# Shaping a nanobody against ThiS

The target is the thiamine biosynthesis protein ThiS from Bacteroidota.

Target sequence: MEVIVNNERTPITSNKLSALLDQLNIKESKGVAVAINDRVLPKKHWPTQTLKDQDKVTIIRATQGG

Starting nanobody, numbered sequentially along the chain: QVQLVESGGGLVQAGGSLTLSCVASGRTGFILVMGWFRQAPGKEREFVAAIDTIDGSTNYADSVKGRFTISRDDAKNTVYLQMNSLKPEETAVYYCAASVFDDDPPSDDMYLYWGQGTQVTVSS

Structure prediction before any mutation:
Amino acid sequence: MEVIVNNERTPITSNKLSALLDQLNIKESKGVAVAINDRVLPKKHWPTQTLKDQDKVTIIRATQGG
Amino acid sequence: QVQLVESGGGLVQAGGSLTLSCVASGRTGFILVMGWFRQAPGKEREFVAAIDTIDGSTNYADSVKGRFTISRDDAKNTVYLQMNSLKPEETAVYYCAASVFDDDPPSDDMYLYWGQGTQVTVSS
Repeated sequence: MEVIVNNERTPITSNKLSALLDQLNIKESKGVAVAINDRVLPKKHWPTQTLKDQDKVTIIRATQGG
Repeated sequence: QVQLVESGGGLVQAGGSLTLSCVASGRTGFILVMGWFRQAPGKEREFVAAIDTIDGSTNYADSVKGRFTISRDDAKNTVYLQMNSLKPEETAVYYCAASVFDDDPPSDDMYLYWGQGTQVTVSS
């Protein structure tokens, strides 16, 4: 199955958001936000969130300091 | 795109009270936290208060705890800052800000959306 991560089709083997984040090498949640279908998901819900085929996933990073 | 519009600023005597409002519009699904910052002339912008739009939890700067209260009306996408027992040193431009991030503690580089600011002047 696949999801659309930041407008790019991304094949996934697990329906868990946590598995997608691991696949994208996102190891630290500080300064990271995830939206699913244009609604931001609080970090406390990340561990239990599942994905459906063709879900739109938006990953947002805070600006790095100087 | 999120737009924030502040209101409620003005002149108040020391010890007085004032309520600020901030209305969010646009893609408000991209807001997890709304809050207030302030900047006095010649000083760095500082955090005042924030509210989580999902669970309603609040965070305050130590200098305002017990005197300021942040609240939200979810139906109107509006956040309020009730300021009581105001001090002359709290004269500043107060900015509404919104974040997509729910990190703790809040930092101002995590707030993506900012209002134009509203002047609060506390006379001695």

Every structure and binding outcome here is a computational prediction, and nothing has been measured.

## 1. G29F

Problem: What happens when the binder's CDR1 glycine becomes phenylalanine?

Solution: G29F ranks lower than the starting design, which remains the incumbent. G29 makes a backbone-to-backbone hydrogen bond with target V40, whereas the variant cannot be placed on the target with confidence. Glycine may provide the close approach or backbone shape that this bond needs.

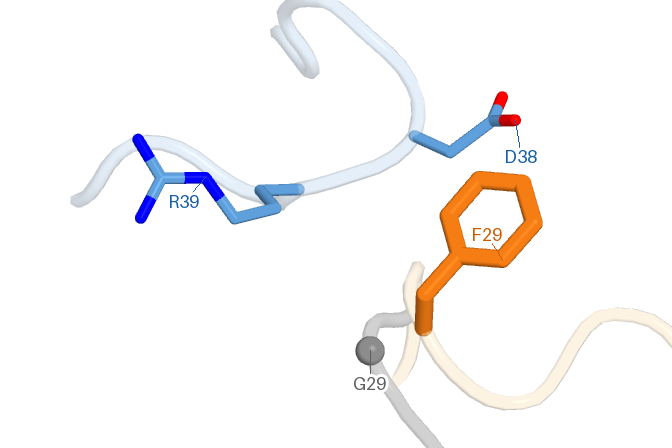
G29F near target D38 and R39, with the old side chain in gray, the new one in orange and target residues in blue. Dashes in these pictures mark polar contacts in a single prediction; a bond that most other predictions lack is treated as absent in the text.

## 2. F101A/L112Q

Problem: How does the design respond to a smaller residue at 101 and a polar one at 112, both in CDR3?

Solution: F101A/L112Q is predicted to be severely damaging. F101 lies against target G31, V32, A33, I60, R61 and A62, while L112 only grazes I60. The variant has no reliable binding geometry. Losing the broad aromatic surface is the likelier cause, though the pair does not separate the effects.

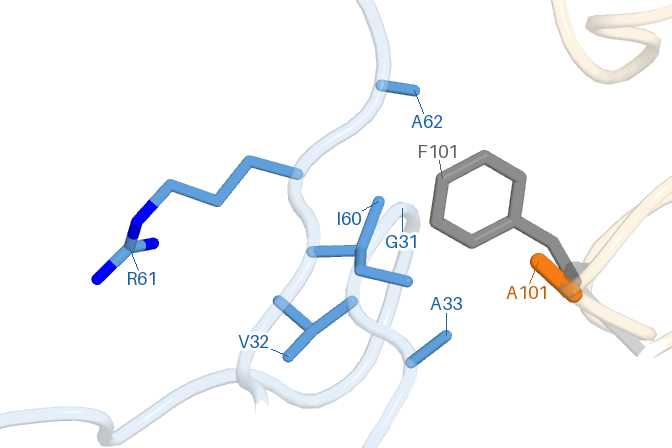
F101A laid onto the earlier design's pose, with target G31, V32, A33, I60, R61 and A62.

## 3. F30H/D103H

Problem: What do histidines do at CDR1 position 30 and CDR3 position 103?

Solution: F30H/D103H ranks far lower. Binder F30 rests on target A35, D38, V40 and I60. D103 touches target K30, hydrogen-bonds to the G31 backbone and forms a salt bridge with K43. Histidine is more polar than phenylalanine and lacks aspartate's negative charge, so either change could explain why the variant's placement becomes uncertain.

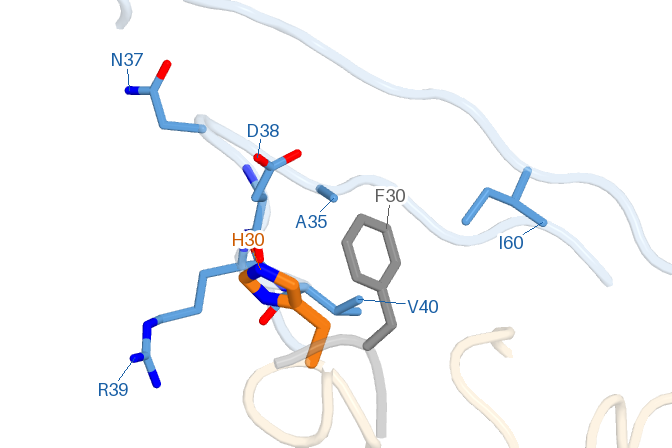
F30H laid onto the earlier design's pose, with target A35, N37, D38, R39, V40 and I60.

## 4. F30L/L32P

Problem: How does CDR1 fare with leucine at 30 and proline at 32?

Solution: F30L/L32P underperforms in silico. In the incumbent, L32 sits against target V40 and P42, beside the patch covered by F30. No dependable complex emerges for the variant. Leucine lacks the flat ring of phenylalanine and proline restricts the backbone, and either might disturb the loop's fit.

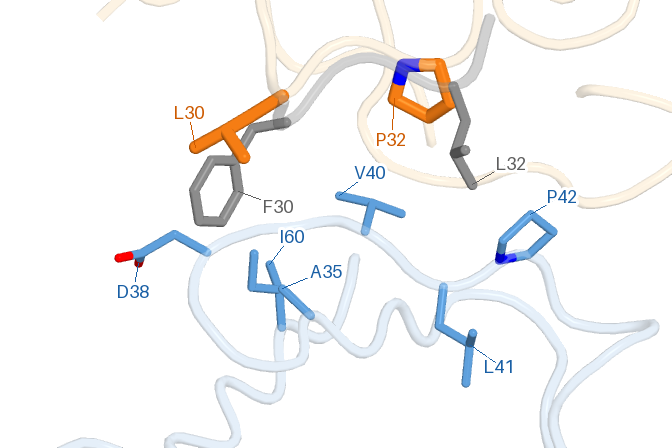
F30L/L32P with target A35, D38, V40, L41, P42 and I60.

## 5. F101P/D103N

Problem: What follows from putting proline and asparagine into CDR3?

Solution: F101P/D103N is expected to hurt badly. Proline removes the aromatic ring that spans the target's G31–A33 and I60–A62 stretches. Asparagine keeps roughly the shape of D103 but cannot form its salt bridge with target K43. The resulting arrangement is too uncertain to interpret, and both losses may contribute.

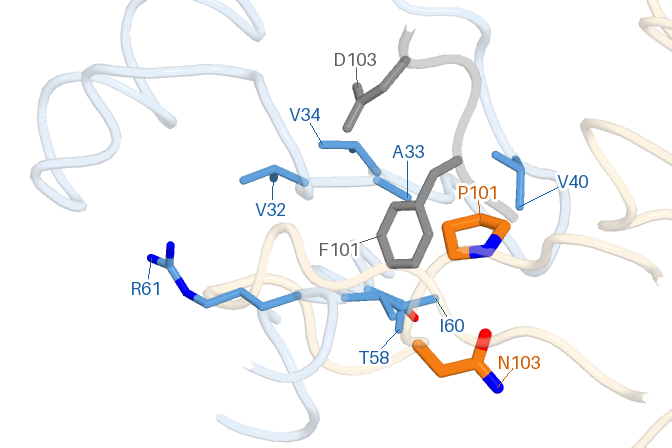
F101P/D103N laid onto the earlier design's pose, with target V32, A33, V34, V40, T58, I60 and R61.

## 6. G29P

Problem: What is the effect of proline at binder position 29?

Solution: G29P is inferior by the score. The glycine's backbone bond to target V40 gives way to an ill-defined complex. Proline is compact but rigid and has no backbone NH. Since phenylalanine also ranks lower, the site may depend on glycine's flexibility or its lack of a side chain.

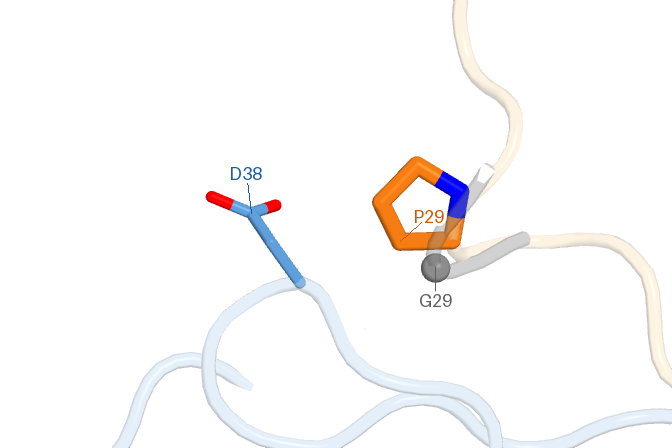
G29P near target D38.

## 7. I54V

Problem: How does shortening a CDR2 isoleucine to valine affect the design?

Solution: I54V is predicted to be tolerated, ranking about level with the incumbent, which stays. Both side chains rest against target P42. Each is branched and hydrophobic, and isoleucine's extra carbon appears to add little against the proline ring.

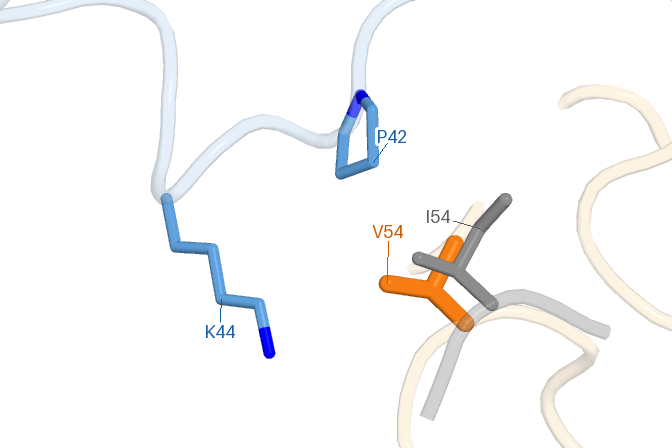
I54V with target P42 and K44.

## 8. F30G/D55V

Problem: What comes of glycine at CDR1 position 30 together with valine at CDR2 position 55?

Solution: F30G/D55V ranks lower. Glycine removes the ring covering target A35, D38, V40 and I60, and valine removes the charge that pairs D55 with target K44. The variant finds no convincing position on the target, and the drop cannot be assigned to either mutation alone.

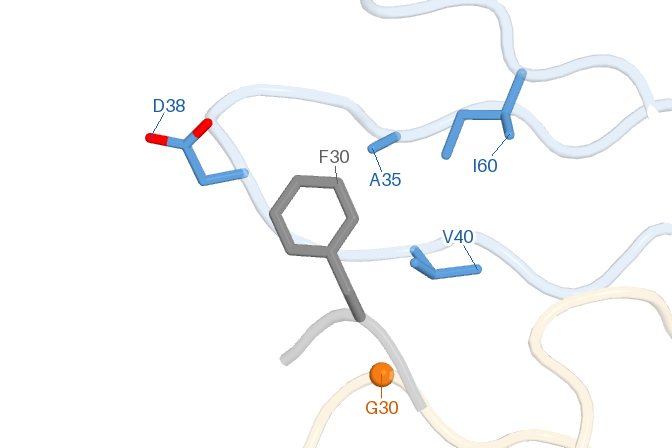
F30G with target A35, D38, V40 and I60.

## 9. G29I

Problem: How does a branched aliphatic residue behave at binder position 29?

Solution: G29I is expected to hurt. Where glycine bonds to the backbone of target V40, isoleucine leaves the binding mode unresolved. Aromatic, cyclic and branched replacements all rank lower, suggesting that this spot suits a flexible backbone without added bulk.

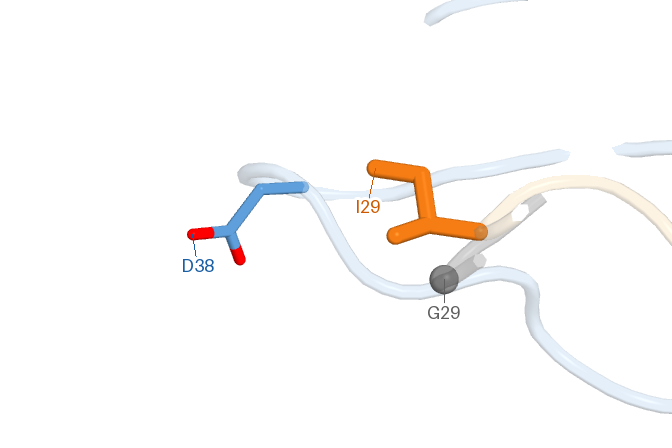
G29I near target D38.

## 10. L32Q/D102E

Problem: What happens with glutamine at CDR1 position 32 and a longer acid at CDR3 position 102?

Solution: L32Q/D102E outperforms the starting design in silico and becomes the incumbent. Binder Q32 keeps leucine's contact with target V40 but not with P42. E102, like the aspartate before it, lies against target K43 and hydrogen-bonds to its backbone. These contacts do not explain the gain, and neither mutation can be credited separately. Both are carried forward.

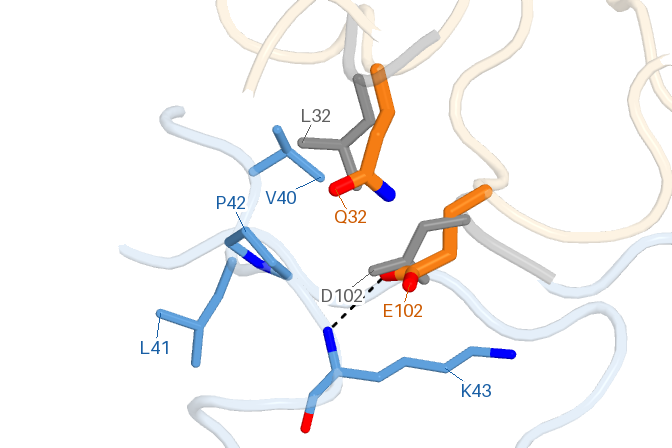
L32Q/D102E with target V40, L41, P42 and K43.

## 11. G29F/I31V

Problem: How does the new incumbent respond to phenylalanine at 29 and valine at 31 in CDR1?

Solution: G29F/I31V is far inferior by the score. Binder I31 only brushes target V40, while G29 bonds to its backbone. The variant cannot be reliably positioned. G29F ranks lower by itself in the starting design, making it the main suspect, although I31V may add to the damage.

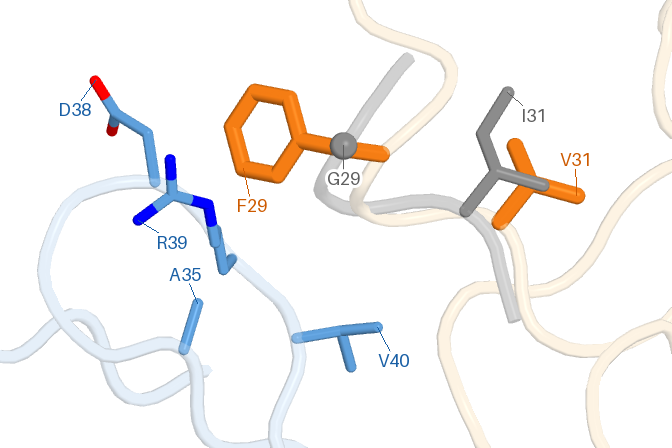
G29F/I31V with target A35, D38, R39 and V40.

## 12. V100I

Problem: What does one extra carbon do at CDR3 position 100?

Solution: V100I underperforms in silico. The incumbent's V100 nestles against target A33 and I60, but isoleucine retains only the I60 contact. The larger side chain may sit less comfortably on this small hydrophobic patch.

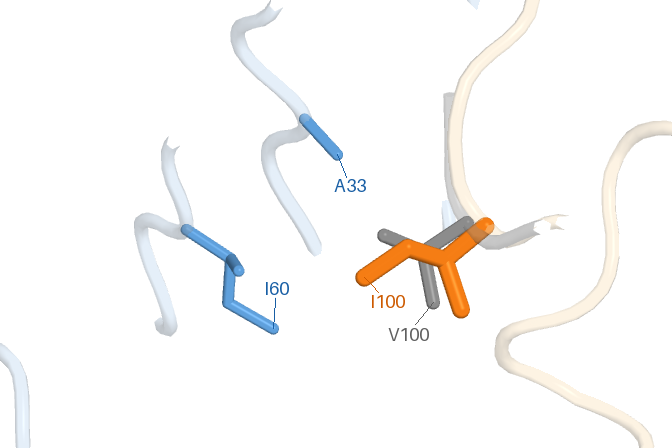
V100I with target A33 and I60.

## 13. F30L/F101L

Problem: What results when leucine replaces the phenylalanines at binder positions 30 and 101?

Solution: F30L/F101L is predicted to be highly damaging. In this incumbent, F30 covers target A35, D38, T58 and I60, and F101 still spans G31–A33 and I60–A62. With leucines, no trustworthy arrangement appears. Hydrophobicity alone seems insufficient, so ring size or shape probably matters at one or both sites.

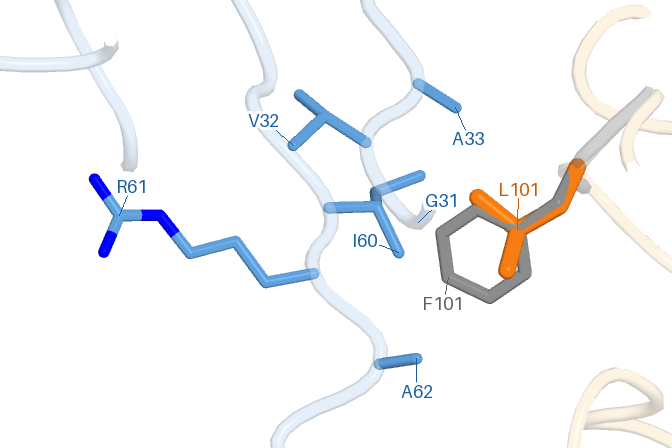
F101L with target G31, V32, A33, I60, R61 and A62.

## 14. V100L

Problem: How does leucine compare with valine at binder position 100?

Solution: V100L ranks far lower. Valine's fit against target A33 and I60 is replaced by a complex too doubtful to read. Leucine reaches farther and branches farther from the backbone, so this result, like that of isoleucine, suggests limited room.

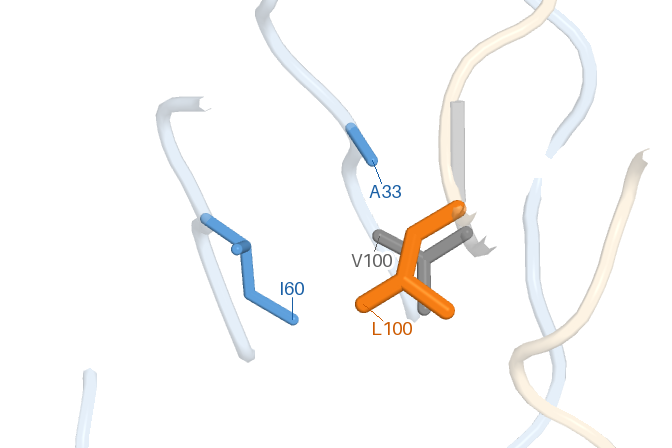
V100L with target A33 and I60.

## 15. V100P

Problem: What is the effect of proline at the same CDR3 position?

Solution: V100P is predicted to be strongly advantageous and becomes the incumbent. Proline touches target A33 and I60 just as valine does, while binder Q32 loses its contact with target V40. The contacts alone do not account for the improvement. One possibility is that proline fits the restricted space while holding CDR3 in a shape that presents the neighboring F101 well.

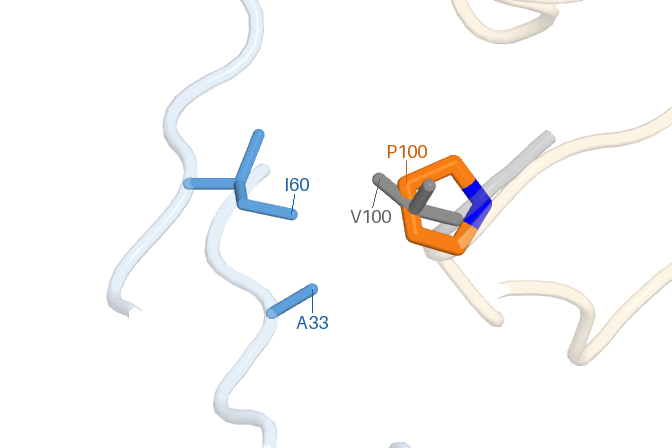
V100P with target A33 and I60.

## 16. D103T

Problem: What happens when CDR3 position 103 becomes threonine?

Solution: D103T is expected to hurt greatly. Aspartate contacts target K30, hydrogen-bonds to the G31 backbone and pairs with K43, whereas threonine makes no persistent contact with the target. This single mutation isolates the importance of D103. A negative charge near these lysines is probably what counts, consistent with the earlier variants containing histidine or asparagine here.

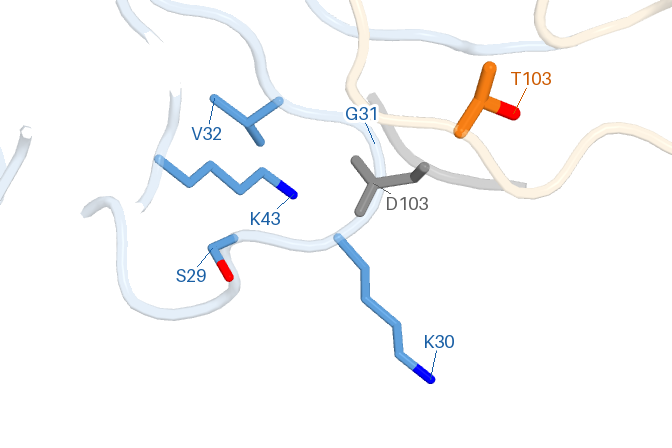
D103T with target S29, K30, G31, V32 and K43.

## 17. F101A

Problem: How does alanine at binder position 101 fare as the only change to the incumbent?

Solution: F101A ranks lower, and the incumbent stays. Of the target surface covered by phenylalanine, G31–A33 and I60–A62, alanine reaches only G31. Binder M110 gains a contact with target G31, but this apparently cannot replace the ring's broad coverage.

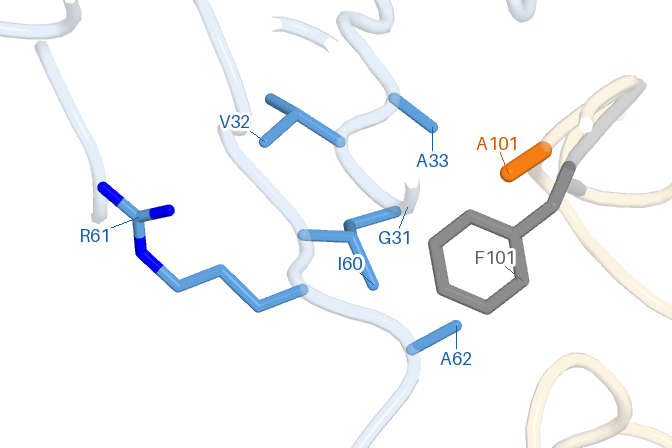
F101A with target G31, V32, A33, I60, R61 and A62.

## What this target wants from a binder

The best design overall carries L32Q/V100P/D102E. It ranks far higher than the starting nanobody, and its interface is predicted with confidence.

Final sequence: QVQLVESGGGLVQAGGSLTLSCVASGRTGFIQVMGWFRQAPGKEREFVAAIDTIDGSTNYADSVKGRFTISRDDAKNTVYLQMNSLKPEETAVYYCAASPFEDDPPSDDMYLYWGQGTQVTVSS

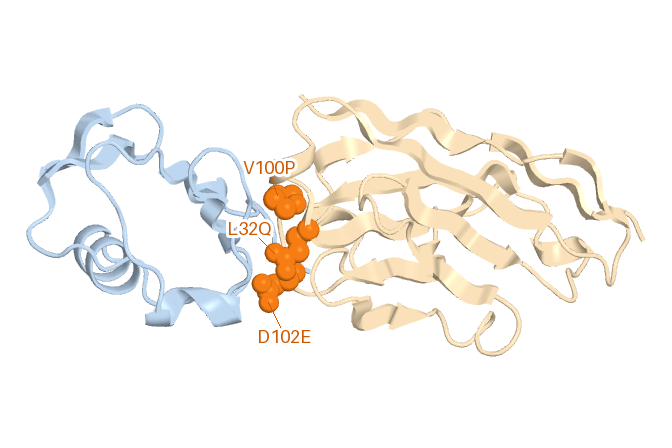
The whole final complex, with the target in pale blue, the binder in pale orange and side chains that differ from the start as orange spheres.

The predictions favor a binder that covers the hydrophobic surface around target A33, A35 and I60. In CDR3, that means a compact residue at 100, with proline the best of those tried, followed by the broad ring of F101. In CDR1, F30 covers target A35, D38, T58 and I60. Every variant replacing it ranks lower, although each also carries another mutation.

Polar contacts border this surface. The predictions favor glycine at binder position 29, which bonds to the backbone of target V40, and aspartate at 103, which engages target K43 and the G31 backbone. Binder E102 bonds to the K43 backbone, but its benefit is seen only together with Q32, which ends up without a target contact.

At the edges, isoleucine and valine serve about equally at binder position 54 against target P42. Binder R27 pairs with target D38 while lying near the like-charged K56, and binder M110 touches target A62, but no variant tests either position.

The changes to avoid, by these predictions, are bulk or rigidity at binder position 29, longer aliphatic side chains at 100, loss of the ring at 101 and probably at 30, and loss of the acid at 103.